The target is a bacterial DUF86 domain-containing protein.

Target sequence: MKDDLTRLKHIRDAARQALEFVSNKERQDLNENKMLSLALVRLIEIMGEAAKHISESCQNKYSRIPWRQIMGMRNRLIHAYFDVDLDIIWKVVTQDLDSLLLEVELAIEDLKDQDT

Starting nanobody, numbered sequentially like the target: EVQLVESGGGLVQPGGSLRLSCAASGFTFSRYGYSWVRQAPGKGLEWVSYINVRGGRTNYADSVKGRFTISRDNSKNTLYLQMNSLRAEDTASYYCARKGLLFDGFDVWGQGTLVTVSS

All structures and effects described here are a structural model's predictions, unverified by experiment.

The first mutant changes F to Q at position 103, in CDR3. In simulations of the complex, it binds more favorably than the starting sequence. The phenylalanine lies against target M73, R76 and V92, with a backbone hydrogen bond to D96, which glutamine only grazes. However, binder L102 picks up a backbone bond to D96, and binder D104 trades a hydrogen bond to target Q69 for a salt bridge with R76. The benefit may come from the loop resettling. This becomes the parent sequence.

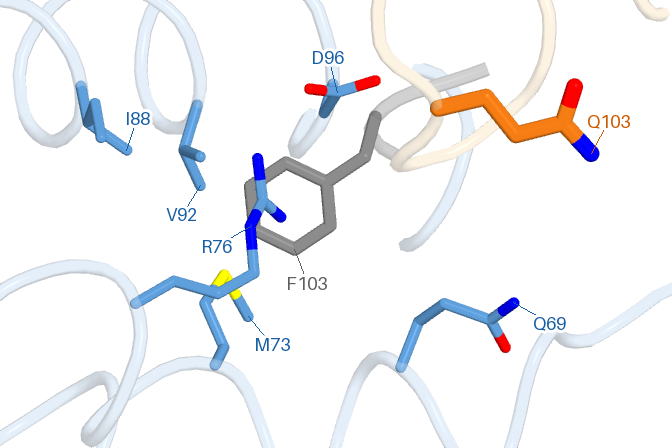
F to Q at position 103 near target M73, R76, V92 and D96, with the old side chain gray, the new orange and target residues blue. Throughout, dashed lines are the polar contacts of just the one model drawn; the discussion ignores those that don't recur across predictions.

With R to H at position 31, in CDR1, the nanobody is predicted to bind less tightly than the parent sequence. Histidine hydrogen-bonds to target R64 and E103 and touches target L102, but gives up arginine's salt bridge with E103. That bridge apparently outweighs the cost of a positive charge beside R64. R31 stays.

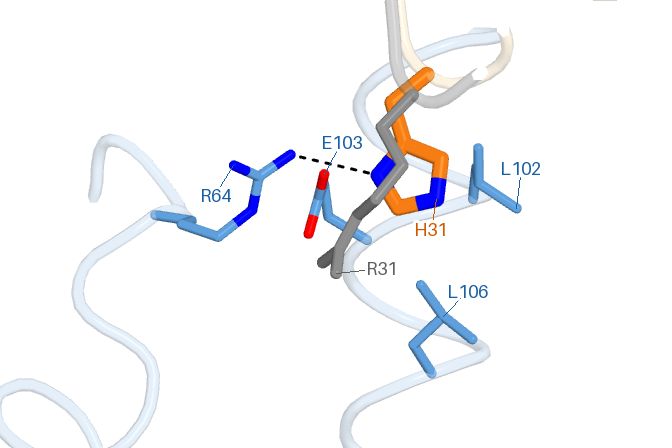
R to H at position 31, near target R64, L102 and E103.

L to V at position 101 and L to E at position 102, placed together in CDR3, shift predicted binding very unfavorably. No reliable pose emerges. In the parent sequence, binder L101 covers target P66, S99 and L100, while binder L102 meets P66, Q69, I70, M73 and D96. Valine shortens the reach, and glutamate brings negative charge to a partly hydrophobic patch beside D96; either could be responsible. Both leucines stay.

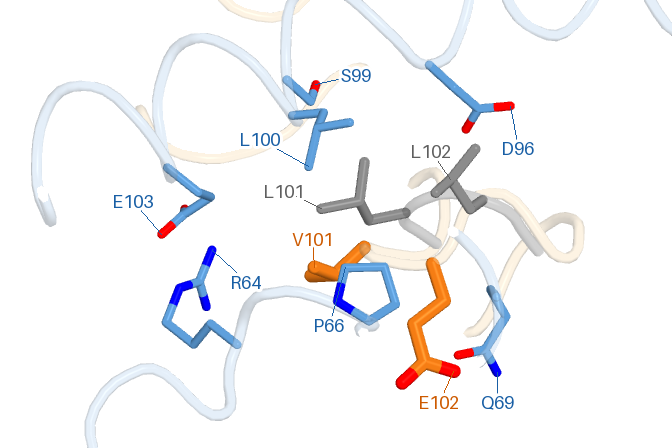
L to V at position 101 and L to E at position 102, overlaid on the parent pose near target P66, Q69 and D96.

For Y to Q at position 50, in CDR2, with L to H at position 101, the computed call is much weaker binding. Tyrosine rests on target Q95 and hydrogen-bonds to its backbone, whereas glutamine hardly reaches it. Histidine keeps target P66, adds E103 and hydrogen-bonds to S99, but leaves L100, and binder L102 loses its backbone bond to D96. The new polar contacts seem insufficient compensation. Neither mutation is kept.

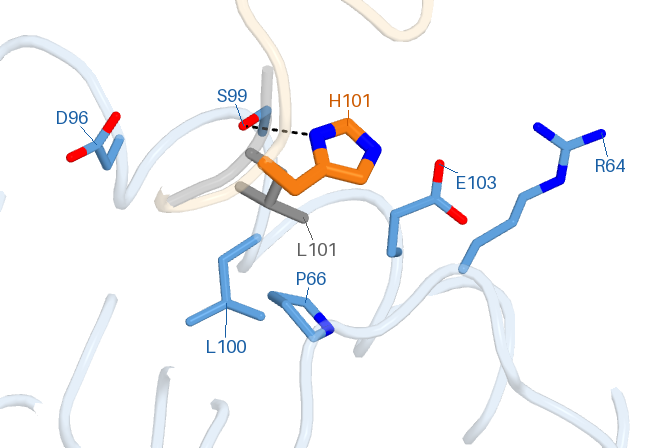
L to H at position 101, near target P66, S99, L100 and E103.

In simulations, the mutant with R to D at position 31 and K to M at position 99, in CDR3, binds far less favorably, with no dependable pose. The mutations remove the positive partners of target E103 and D96 respectively. Losing both salt bridges is a plausible cause, though their shares cannot be separated. The parent sequence stands.

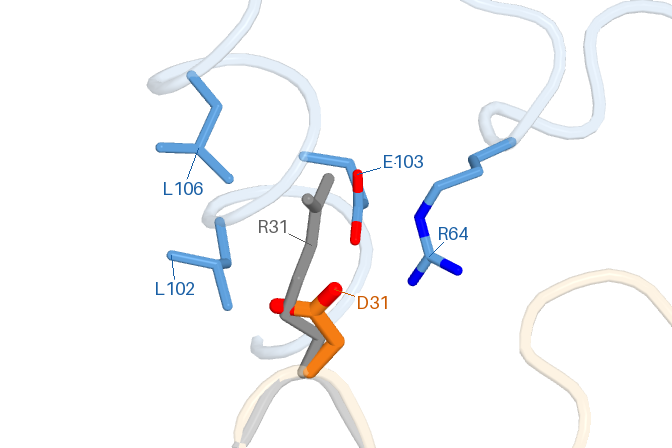
R to D at position 31, overlaid on the parent pose near target R64 and E103.

The mutant carrying G to L at position 33, in CDR1, and N to T at position 52, in CDR2, is predicted to bind more tightly. Glycine barely meets target S99, while leucine supplies a side chain that settles against Q95. Threonine gives up asparagine's hydrogen bond to target D98, but binder R54 gains a backbone bond there. Binder R57 adds contacts with target V22 and W90, while binder Y50 loses its hydrogen bond. The added packing may outweigh the losses. Both mutations enter the parent sequence.

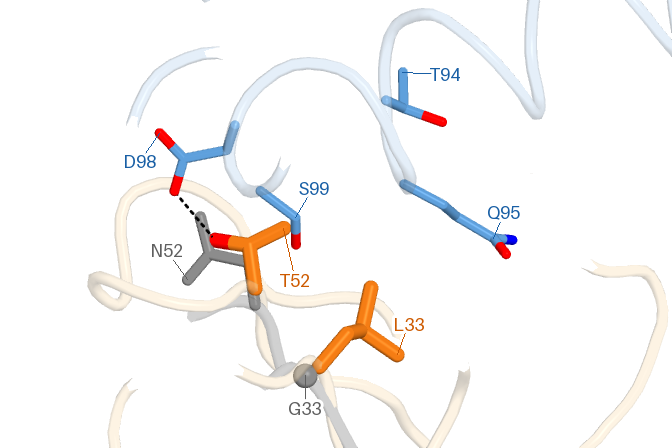
G to L at position 33 and N to T at position 52, near target T94, Q95, D98 and S99.

Y to D at position 32, in CDR1, leaves predicted binding about where it is. A hydrogen bond to target R64 becomes a salt bridge, and binder K99 gains contact with target Q95. The cost of stripping water from the charges may offset their attraction. Y32 stays in the parent sequence.

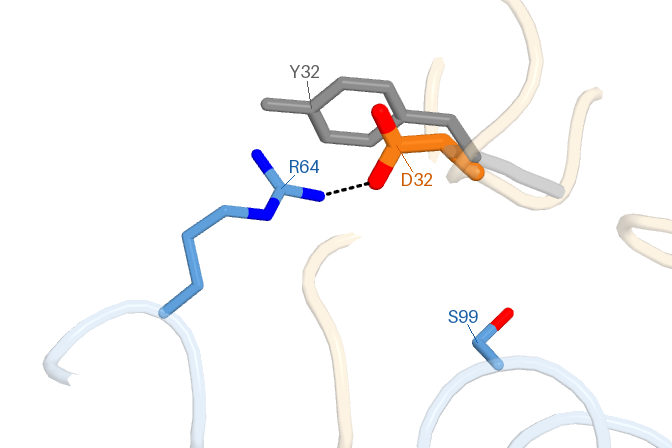
Y to D at position 32, near target R64 and S99.

For L to P at position 101 with Q to L at position 103, modelled binding is greatly weakened. The new leucine contacts target R76, I88 and V92, but proline abandons P66, S99 and L100. Binder L102 also loses target P66 and V92, and binder R54 its salt bridge with D98. Proline's constrained backbone may distort CDR3, although neither mutation is tested alone. Both are dropped.

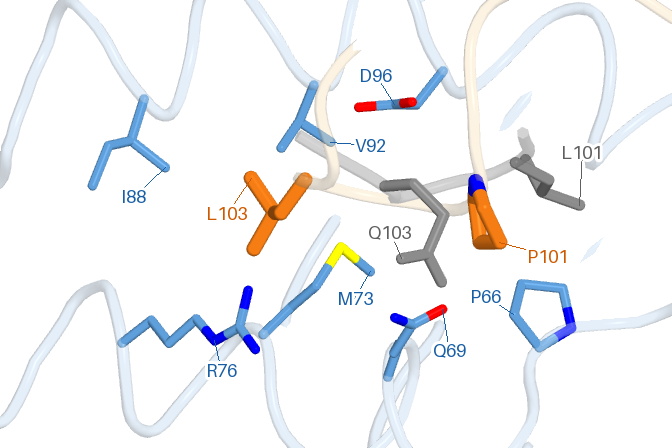
L to P at position 101 and Q to L at position 103, near target P66, R76, I88 and V92.

Simulations have the mutant with L to F at position 33 and G to Q at position 100, in CDR3, binding more favorably. Phenylalanine lies against target Q95 as leucine does, and glutamine, like glycine, only brushes D96. These contacts do not explain the gain. Both mutations are carried forward.

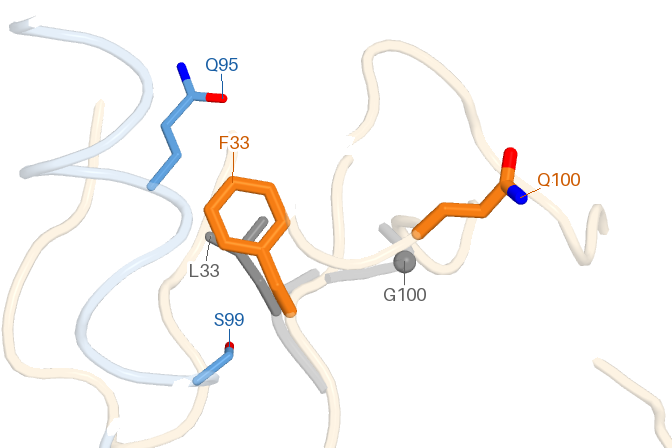
L to F at position 33 and G to Q at position 100, near target Q95 and S99.

With Y to R at position 32 and K to I at position 99, the nanobody is expected to bind far less tightly, and its pose is uncertain. Arginine replaces a hydrogen-bond partner of target R64 with a like charge, and isoleucine cannot form lysine's salt bridge with target D96. Both mutants lacking K99 lose a reliable pose, suggesting it matters, though each carries a second mutation. The parent sequence is retained.

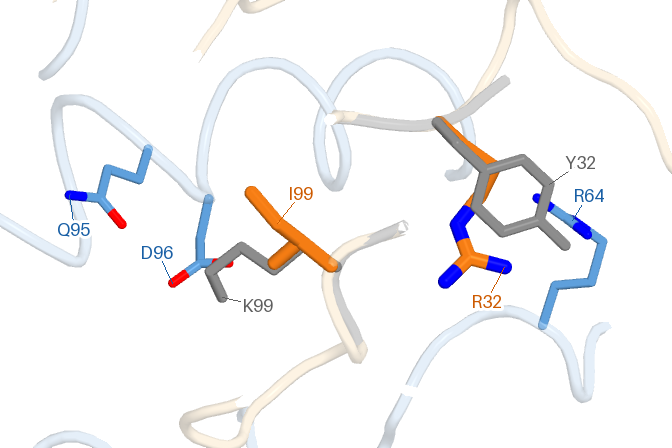
Y to R at position 32 and K to I at position 99, overlaid on the parent pose near target R64 and D96.

Y to D at position 32, now combined with Y to L at position 50, shifts predicted binding favorably. Aspartate again forms a salt bridge with target R64, and leucine retains tyrosine's contact with Q95. Binder F33 spreads onto target D96 and S99, and binder R31 gains a backbone bond to R64. Aspartate alone is neutral in an earlier parent, so leucine or the combination may be what helps. Both join the parent sequence.

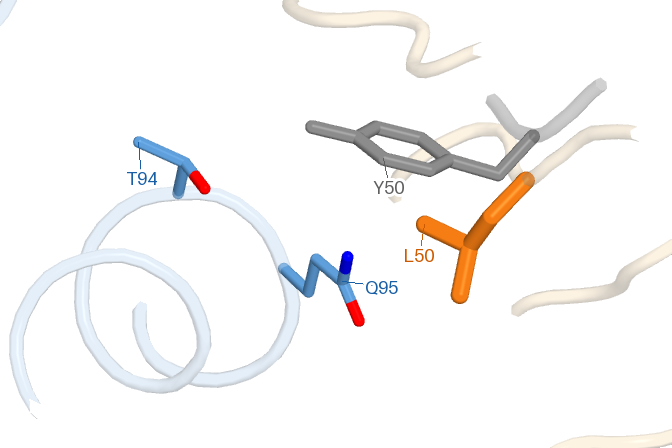
Y to L at position 50, near target T94 and Q95.

The computed call on F to N at position 33 with L to A at position 101 is much weaker binding. Asparagine exchanges the ring's packing on target Q95, D96 and S99 for hydrogen bonds to S99 and the Q95 backbone. Alanine keeps only target D96, leaving P66, S99 and L100. The bonds probably cannot replace so much buried surface. Neither mutation is kept.

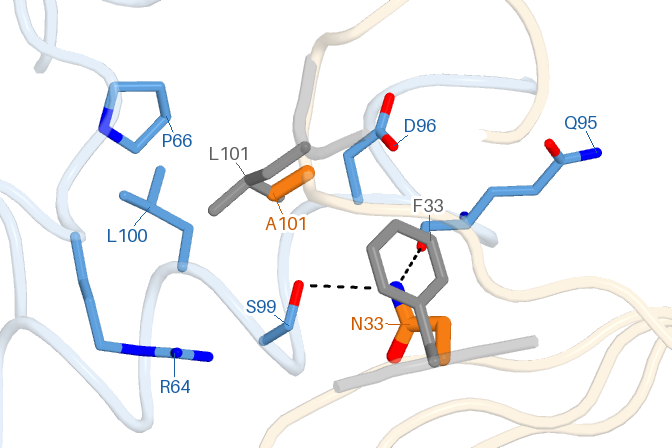
F to N at position 33 and L to A at position 101, near target P66, Q95, S99 and L100.

In simulations, L to I at position 50 with L to F at position 102 binds far less favorably. Isoleucine still touches target Q95. Phenylalanine keeps all of leucine's partners, adding target L97, L100 and a backbone bond to R76. Yet binder F33, T52 and R57 lose target D96, Q95 and W90 respectively. The larger ring or isoleucine's branching may displace the other loops. Both leucines stay.

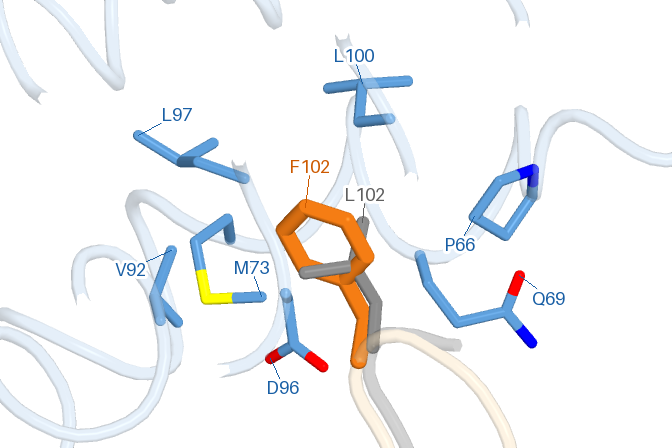
L to F at position 102, near target P66, M73, V92, L97 and L100.

The CDR2 mutant with V to F at position 53 and N to Y at position 59 is predicted to bind much less tightly. Valine nestles against target D98, S99 and L102, whereas phenylalanine only skims S99 and E103, perhaps being too bulky. Tyrosine turns faint contacts into packing on target Q95 and a hydrogen bond to the T94 backbone, but binder T52 loses Q95 and binder R31 loses target L106 and its backbone bond to R64. Both mutations are dropped.

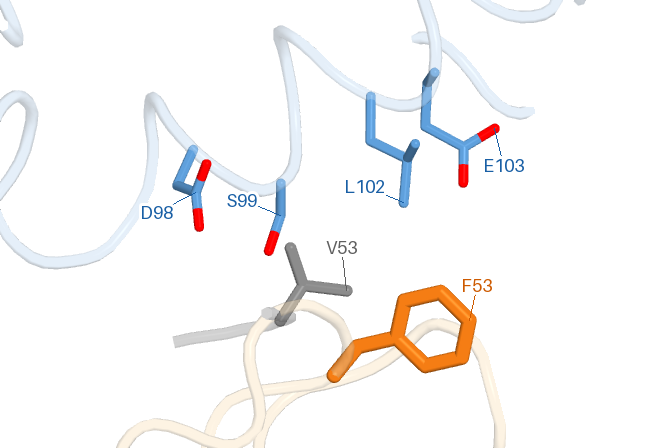
V to F at position 53, near target D98, S99, L102 and E103.

R to M at position 31 and F to M at position 33 together shift modelled binding very unfavorably. M31 touches target L102 and L106 but loses R64 and the E103 salt bridge. M33 retains target D96 and S99 but loses Q95. The missing bridge fits the other losses at position 31, although position 33 may contribute. The parent sequence stands.

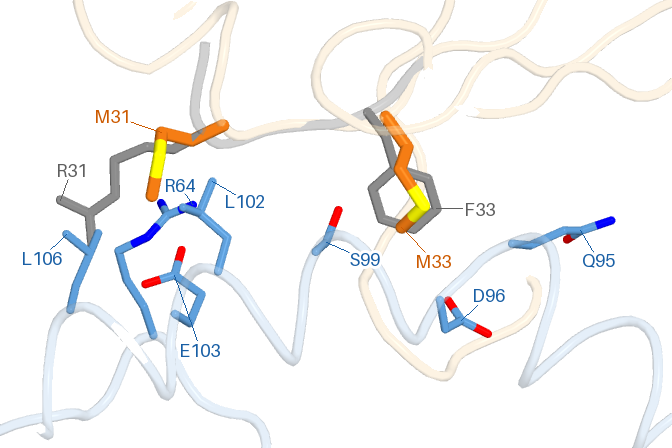
R to M at position 31 and F to M at position 33, near target R64, Q95, E103 and L106.

For V to A at position 53, the prediction is weakened binding. Alanine keeps target S99 and gains a backbone bond to it, but no longer reaches target D98 or L102. Binder T52 moves from target Q95 to D98, while binder R54 loses its packing on D98. Together with the phenylalanine mutant, this suggests a site suited to valine's size. V53 stays.

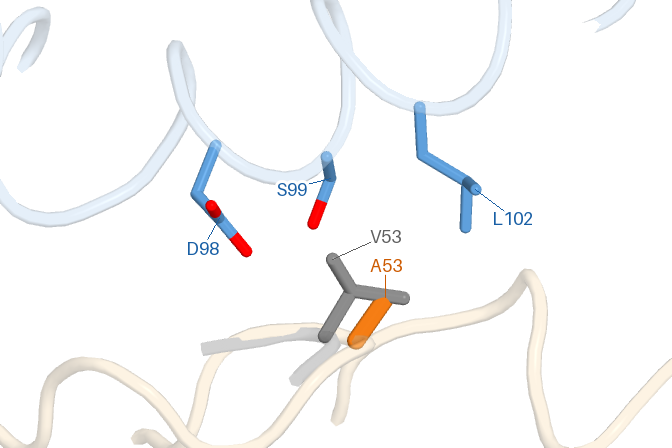
V to A at position 53, near target D98, S99 and L102.

The best design carries D32, F33, L50, T52, Q100 and Q103. It is predicted to bind far better than the starting nanobody, with a confidently modelled interface.

Final sequence: EVQLVESGGGLVQPGGSLRLSCAASGFTFSRDFYSWVRQAPGKGLEWVSLITVRGGRTNYADSVKGRFTISRDNSKNTLYLQMNSLRAEDTASYYCARKQLLQDGFDVWGQGTLVTVSS

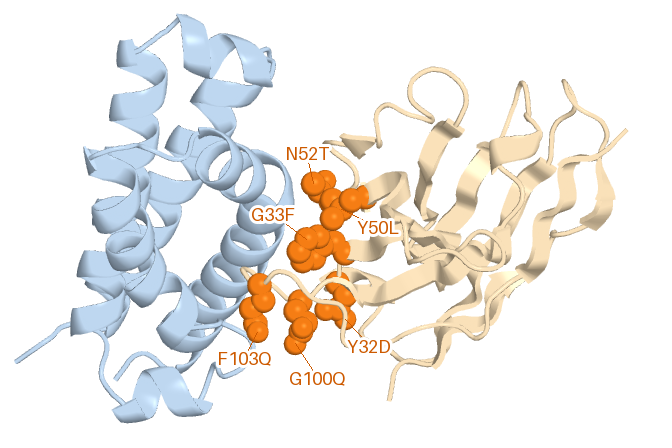
The final complex, target pale blue and nanobody pale orange, with side chains that differ from the start as orange spheres.

The predictions favor snug hydrophobic packing supported by complementary charges. In CDR3, they favor leucines at binder positions 101 and 102, covering the target surface around P66, I70, M73, V92 and L100, with glutamine rather than phenylalanine at 103. Binder F33, L50 and T52 gather around target Q95, and a mid-sized V53 fits against target D98, S99 and L102. Positive side chains at binder positions 31, 54 and 99 pair with target E103, D98 and E105, and D96, respectively. Binder D104 pairs with target K91, while target R64 accepts tyrosine or aspartate at binder position 32.

The predictions argue against removing the charge at binder position 31 or 99, replacing either of those CDR3 leucines, resizing V53, or trading the ring at 33 for a polar or flexible side chain. Only positions 31 and 53 have single mutations behind these warnings; the rest are inferred from pairs. Extra contacts at one residue are no assurance of better predicted binding when contacts elsewhere are lost.